The target was a DUF2795 domain-containing protein from Oceanidesulfovibrio.

Target sequence: MSHYKPEEMAALSRYLKDANFPATRKSIMELAVENGAPERSLEALAKIPDRDYIHLDDVVEQVGSLHK

Starting nanobody, numbered sequentially along the chain: QVQLVESGGGVVQPGRSLRLSCAASGSLSGAIELGWYRQAPGKQRELVASIFVLDGEINYADSVKGRFTISRDNSKNTMYLQMNSLKPEDTAVYYCYAFLIVRRPDGSLGLGDYWGQGTQVTVSS

Predicted starting complex, target first:
């Protein structure tokens, strides 16, 4: 059951702070990997919709809605 | 670095069952998602079933729920798709899929998508 704590959500924002938007899900994941995101964060990113994202809050919102 | 080989496809009548196997050569260490996709002629490749490795979440396409079961045997580095109550609509090439964190030669981490060559499943009377 994927349920992400506030600290995990905040960490996600740090891994992605240098992202250039608009960005594909894959490019977002590549940046997270490069910035040392843990497997749990990478798994969460793999579950969000495969679409273009317009800003960082867009990504964080989608991760936050996984399994409610 | 990882090679995936599917087997178990064939021609069967509607209502029958098939079991697909996917054997991996190489390490599946760092796997994020393992799964099965299918592609019918003239259609887009679609997800059939997947397992997210860390939390164990399993997902099925609505069209196969209750009929298909994904499973894996880590001791044999093999993934399976049990397909029951087959319908003509299930006719497609079925692909095994693995999505992994991979270590590059320079020591940095990256992502790898690995696909098998596919196995044909034909459901016809």
């Amino acid at each position: 059951m994927s349920h992400y704590k506030p600290e995990e959500m905040a960490a996600l924002s740090r891994y992605l702070k240098d992202a250039n938007f608009p960005a594909t899900r894959k490019s977002i994941m590549e940046l997270a990997v490069e910035n040392g995101a843990p497997e749990r964060s990478l798994e969460a990113l793999a579950k969000i919709p495969d679409r273009d994202y317009i800003h960082l809050d867009d990504v964080v919102e989608q991760v936050g809605s996984l399994h409610k | 670095q990882v090679q995936l080989v599917e087997s178990g496809g064939g021609v069967v009548q509607p209502g029958r069952s098939l079991r697909l196997s996917c054997a991996a050569s190489g390490s599946l260490s760092g796997a994020i998602e393992l799964g099965w996709y299918r592609q019918a002629p003239g259609k887009q490749r679609e997800l059939v079933a997947s397992i997210f490795v860390l939390d164990g979440e399993i997902n099925y396409a609505d069209s196969v729920k209750g009929r298909f079961t994904i499973s894996r045997d880590n001791s044999k580095n093999t993934m399976y798709l049990q397909m029951n109550s087959l319908k003509p609509e299930d006719t497609a090439v079925y692909y095994c899929y693995a999505f992994l964190i991979v270590r590059r030669p320079d020591g940095s981490l990256g992502l790898g998508d690995y696909w098998g060559q596919g196995t044909q499943v034909t459901v016809s009377s």

All structures and binding effects described here were computed, and none was measured.

The first variant, D55→S in the nanobody's CDR2, left predicted binding about the same. Aspartate had formed a salt bridge with target K47 but sat near the like charge of target E43. Serine kept a backbone hydrogen bond to E43 and added another hydrogen bond to it, while binder V53 lost its own. Gains and losses may have cancelled, and the starting design remained the reference, the best design so far.

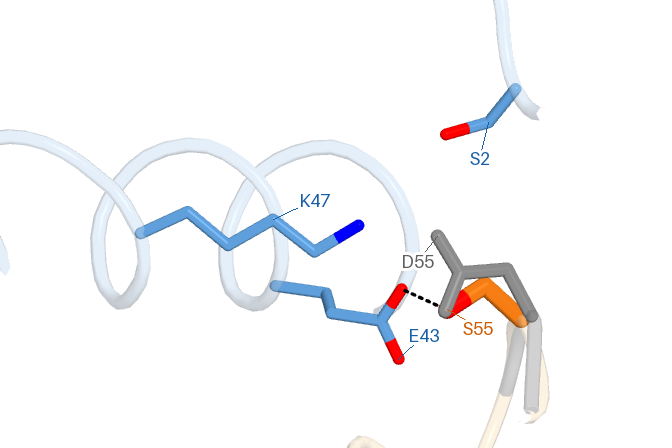
D55→S is shown with the old side chain in gray, the new one in orange, and target S2, E43 and K47 in blue. Only one of the repeated predictions is pictured each time, with dashes for its possible hydrogen bonds; the text goes by what most predictions agree on, which may be fewer bonds.

I32→H, in CDR1, was predicted to bind far worse. Isoleucine had rested against target E43, and the variant could not be placed reliably on the target. A polar ring may be a poor substitute for an aliphatic side chain here.

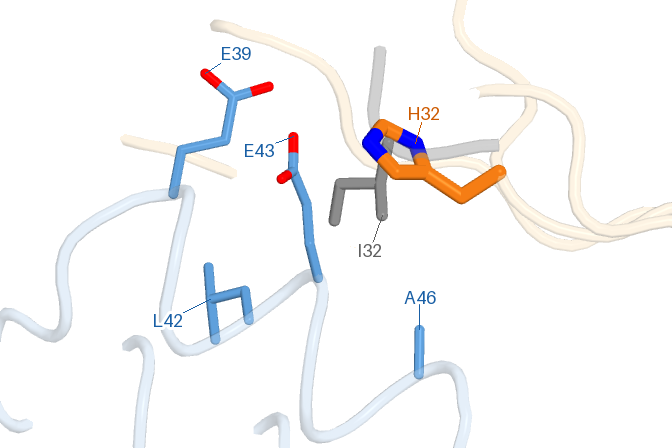
I32→H is shown with target E39, L42, E43 and A46.

With F52→Y in CDR2, predicted affinity decreased. Phenylalanine had lain across target E43, A46 and K47. Tyrosine adds only a hydroxyl group, but the variant's binding arrangement was too uncertain to show what that group did.

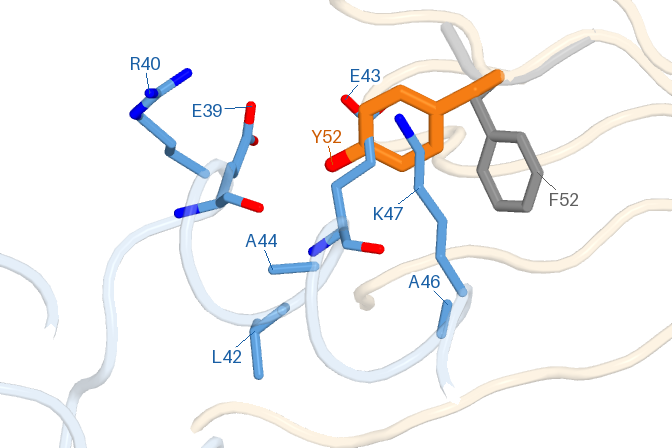
F52→Y, laid onto the reference pose, is shown with target E43, A46 and K47.

L109→R, in CDR3, was predicted to boost binding. Leucine had only grazed target V33. Arginine lay against target V33 and G36 and formed hydrogen bonds to the backbone of V33, G36 and A37. Where a helix gives way to a loop, carbonyl oxygens are often exposed, and arginine's long reach and multiple donors probably suited this site. The variant became the reference.

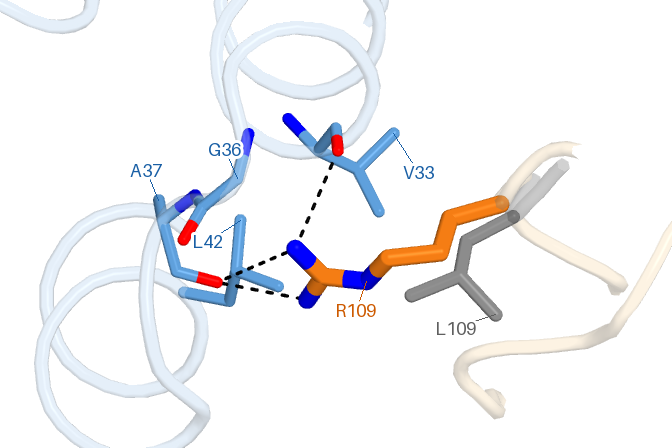
L109→R is shown with target V33, G36, A37 and L42.

Combining F52→Y and D55→E in CDR2 with D113→E in CDR3 left predicted affinity essentially unchanged. Y52 kept the phenylalanine's contacts, so tyrosine could fit in this setting. E55 traded the salt bridge with target K47 for one with R40, but stayed near target E43. E113 kept the salt bridge to target K26 and also lay against it. Other contacts shifted without net benefit, and the mutations were not retained.

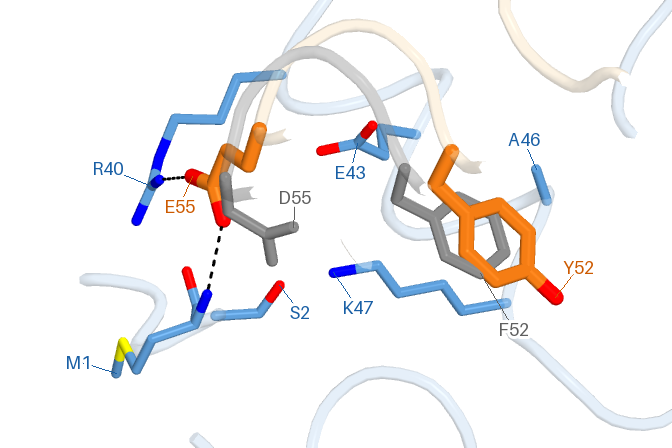
D55→E and F52→Y are shown with target R40, E43, A46 and K47.

L111→I, in CDR3, ranked worse than the reference. Leucine had covered target M29, E30 and V33. Isoleucine no longer reached M29, and binder I101 lost contact with target E39. Since the two side chains are isomers, the result suggested that shape mattered, with branching next to the backbone fitting this helix surface less well.

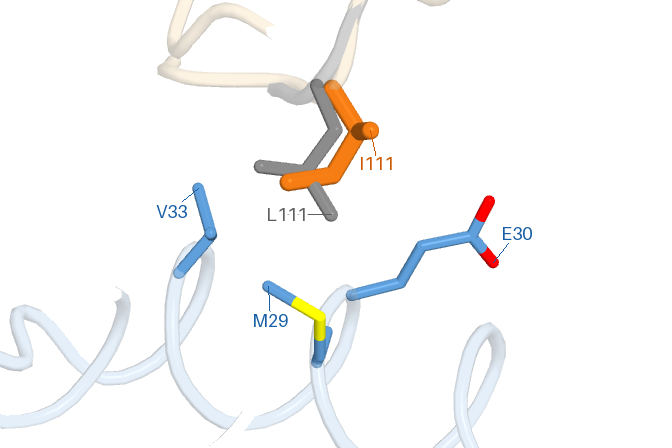
L111→I is shown with target M29, E30 and V33.

The pair I32→V in CDR1 and L54→N in CDR2 was predicted to diminish binding. The shorter valine left target E43 and only brushed A46. Asparagine touched and hydrogen-bonded to E43 but gave up leucine's contacts with target E39 and R40. Binder F52 and D55 also lost interactions with E43. Reduced nonpolar packing was a plausible cause, though neither mutation was tested alone.

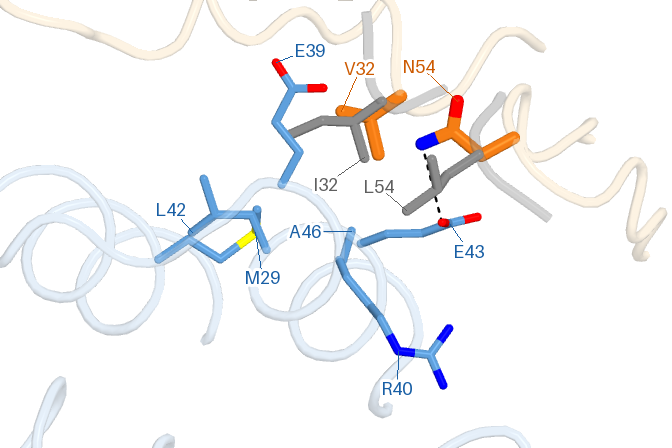
L54→N and I32→V are shown with target E39, R40, E43 and A46.

A variant with D55→N in CDR2 and G110→A and L111→D in CDR3 came out far behind in the prediction. No dependable model of the complex emerged. The mutations removed the charge that paired with target K47, enlarged a glycine at the edge of target V33, and put a carboxylate where leucine had met target M29, E30 and V33. That last change seemed the least compatible chemically, but the effects could not be separated.

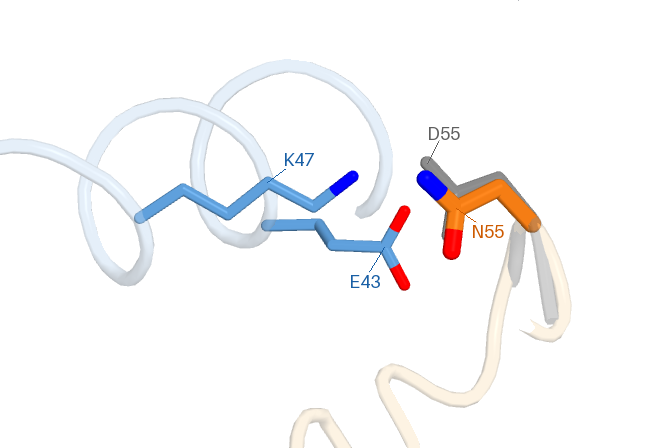
D55→N, laid onto the reference pose, is shown with target E43 and K47.

Predicted affinity increased with F99→L and R104→Y, both in CDR3. Leucine preserved phenylalanine's contact with target M29. R104 had been only marginally in touch with target E34, and tyrosine found no consistent partner. Binder I32 gained a contact with target L42, but these small differences did not clearly explain the gain. Both mutations passed into the new reference.

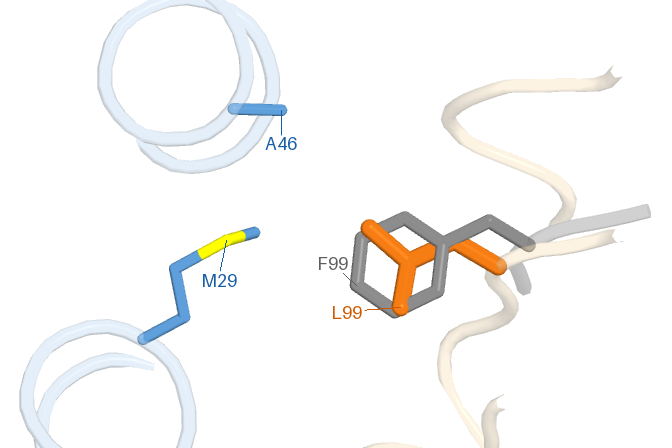
F99→L is shown with target M29 and A46.

Together, E33→V in CDR1, D55→S in CDR2 and D113→E in CDR3 were predicted to bind better. Binder position 33 still only skimmed target A46, now without a charge. S55 again exchanged the salt bridge to target K47 for an extra hydrogen bond to E43, and E113 added packing to its salt bridge with target K26. Binder I32 and V53 lost interactions with target E43, as did I101 with E39. Removing two acidic groups near an acidic helix may have helped, although D55→S alone had been neutral. All three were carried forward in the reference.

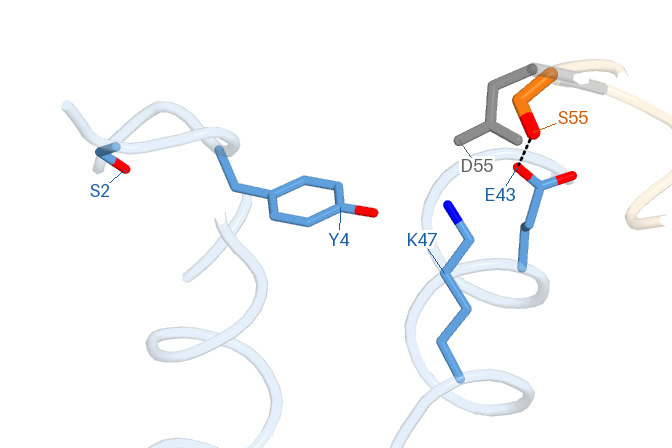
D55→S is shown with target S2, Y4, E43 and K47.

E57→S in CDR2 with R109→I in CDR3 ranked far worse. Serine lost glutamate's salt bridge to target K47. Isoleucine still touched target V33 but, lacking side-chain donors, could not reproduce arginine's hydrogen bonds to the backbone of V33 and A37. Two polar anchors disappeared at once, and either or both could have accounted for the drop.

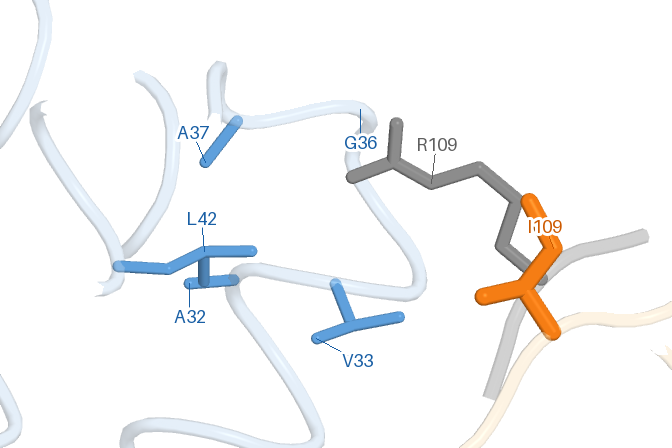
R109→I is shown with target V33, G36 and A37.

The CDR3 mutations L99→R and G110→R came out behind in the prediction. R99 maintained the contact with target M29 but brought a positive charge close to target R25. R110, like the glycine before it, hardly engaged target V33. Repulsion without a compensating interaction was a possible explanation.

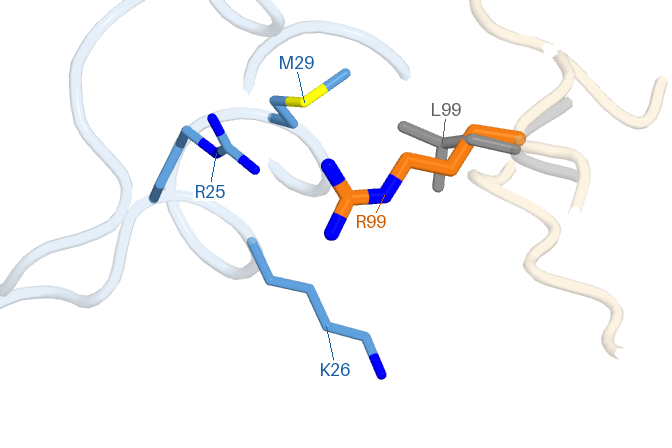
L99→R is shown with target R25, K26 and M29.

Predicted affinity fell sharply with F52→I in CDR2 and L111→V in CDR3. Isoleucine kept target E43 and K47 but lost A46, while valine still reached target M29, E30 and V33. The nanobody shifted, gaining interactions with target R25 as binder L54 lost its hold on target E39, R40 and E43. The smaller side chains may have failed to support the earlier orientation.

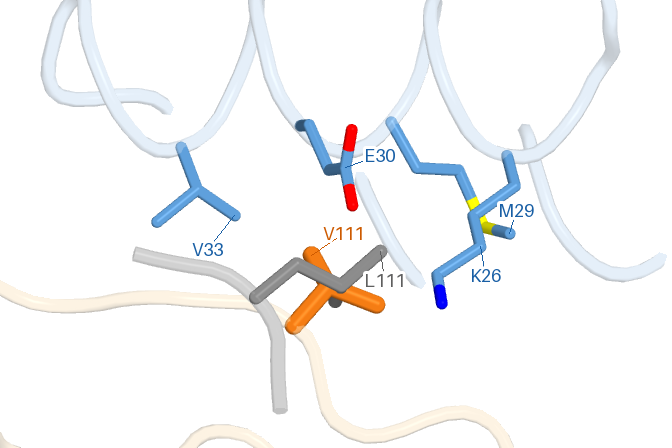
L111→V is shown with target K26, M29, E30 and V33.

On its own, L111→V was also predicted to bind far worse, so no change at position 52 was needed for a large loss. Valine contacted target K26, M29 and E30 but left V33. Binder R109 lost its contact with target G36 and its hydrogen bond to A37, and binder I32 moved from target L42 to E43. Leucine thus appeared to help position its neighbors as well as cover the helix.

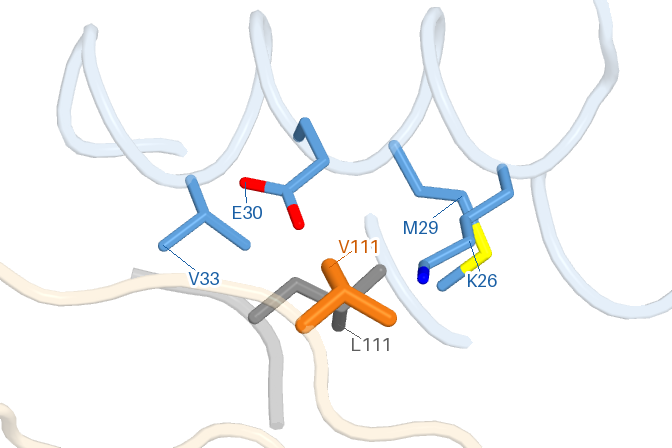
L111→V, as a single mutation, is shown with target K26, M29, E30 and V33.

The binder mutations V33→I in CDR1 and V53→T in CDR2 ranked worse. Isoleucine made fuller contact with target A46, and threonine, like valine, stayed at the fringe of target E43. Binder S55 gained a hydrogen bond to target K47, while E113 lost its packing against target K26. The contacts offered no clear explanation.

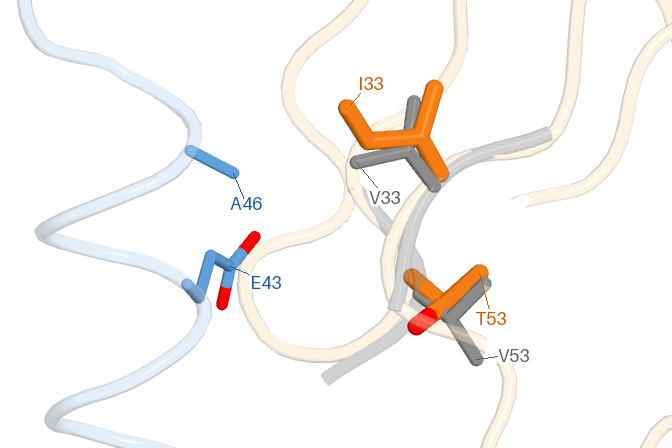
Binder V33→I and V53→T are shown with target E43 and A46.

Binder V33→Q in CDR1, with R109→S and L111→Y in CDR3, was predicted to diminish binding greatly. Glutamine remained peripheral to target A46. Serine touched target V33 but lost arginine's hydrogen bonds to the target backbone, and tyrosine contacted target K26, M29 and E30 while missing V33. Binder E113 also lost its salt bridge to K26. The decline probably reflected this broad disruption of CDR3.

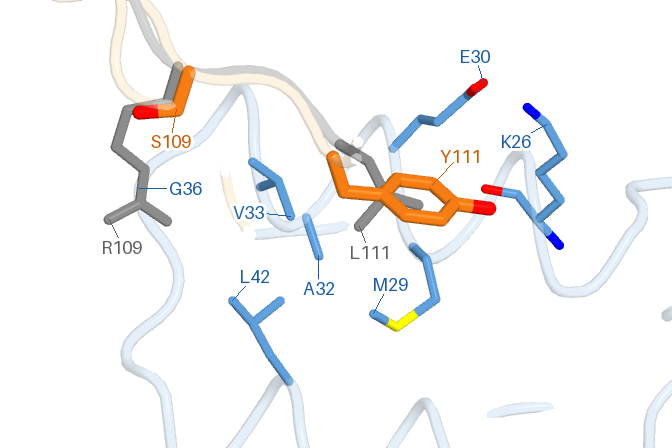
L111→Y and R109→S are shown with target K26, M29, E30, V33 and G36.

With I101→R, R109→K and G110→N, all in CDR3, predicted affinity decreased. R101 kept isoleucine's contact with target L42, and N110 gained one with target E30. Lysine preserved the charge at position 109, yet only grazed target V33 and made none of arginine's backbone hydrogen bonds. This suggested that arginine's geometry mattered beyond its charge, though the other mutations may have contributed.

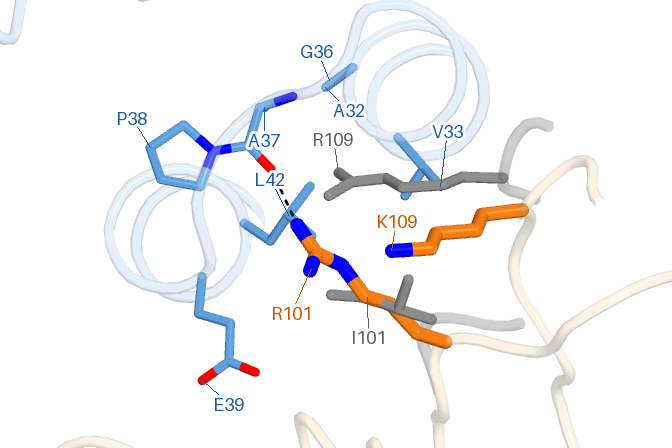
R109→K and I101→R are shown with target V33, G36, A37 and L42.

The best design overall carried E33→V, D55→S, F99→L, R104→Y, L109→R and D113→E. It was predicted to bind far better than the starting nanobody, with a confidently modelled interface.

Final sequence: QVQLVESGGGVVQPGRSLRLSCAASGSLSGAIVLGWYRQAPGKQRELVASIFVLSGEINYADSVKGRFTISRDNSKNTMYLQMNSLKPEDTAVYYCYALLIVRYPDGSRGLGEYWGQGTQVTVSS

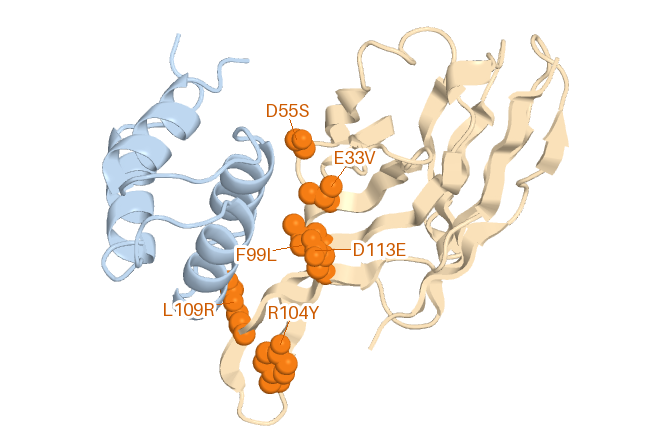
The final complex is shown with the target in pale blue, the binder in pale orange, and the side chains that differ from the start as orange spheres.

For this target, the predictions favored well-fitted nonpolar side chains on two helices, supported by polar anchors. The clearest preferences were in CDR3: arginine at binder position 109, bonding to the backbone of target V33 and A37, and leucine at 111, covering target M29, E30 and V33. Alongside them, leucine at 99 met target M29, and an acidic residue at 113 paired with target K26.

On the other helix, the favored design placed isoleucines at binder positions 32 and 101 against target L42, phenylalanine at 52 across target E43, A46 and K47, and leucine at 54 over target E39 and R40. Serine at 55 hydrogen-bonded to target E43, and glutamate at 57 paired with target K47.

The predictions argued most directly against isoleucine or valine at 111 and histidine at 32, while tyrosine at 52 depended on context. Evidence from combined mutations also discouraged replacing R109, removing the charge at 57, shortening the side chains at 32 and 52, making 54 polar, or placing a positive charge at 99 near target R25.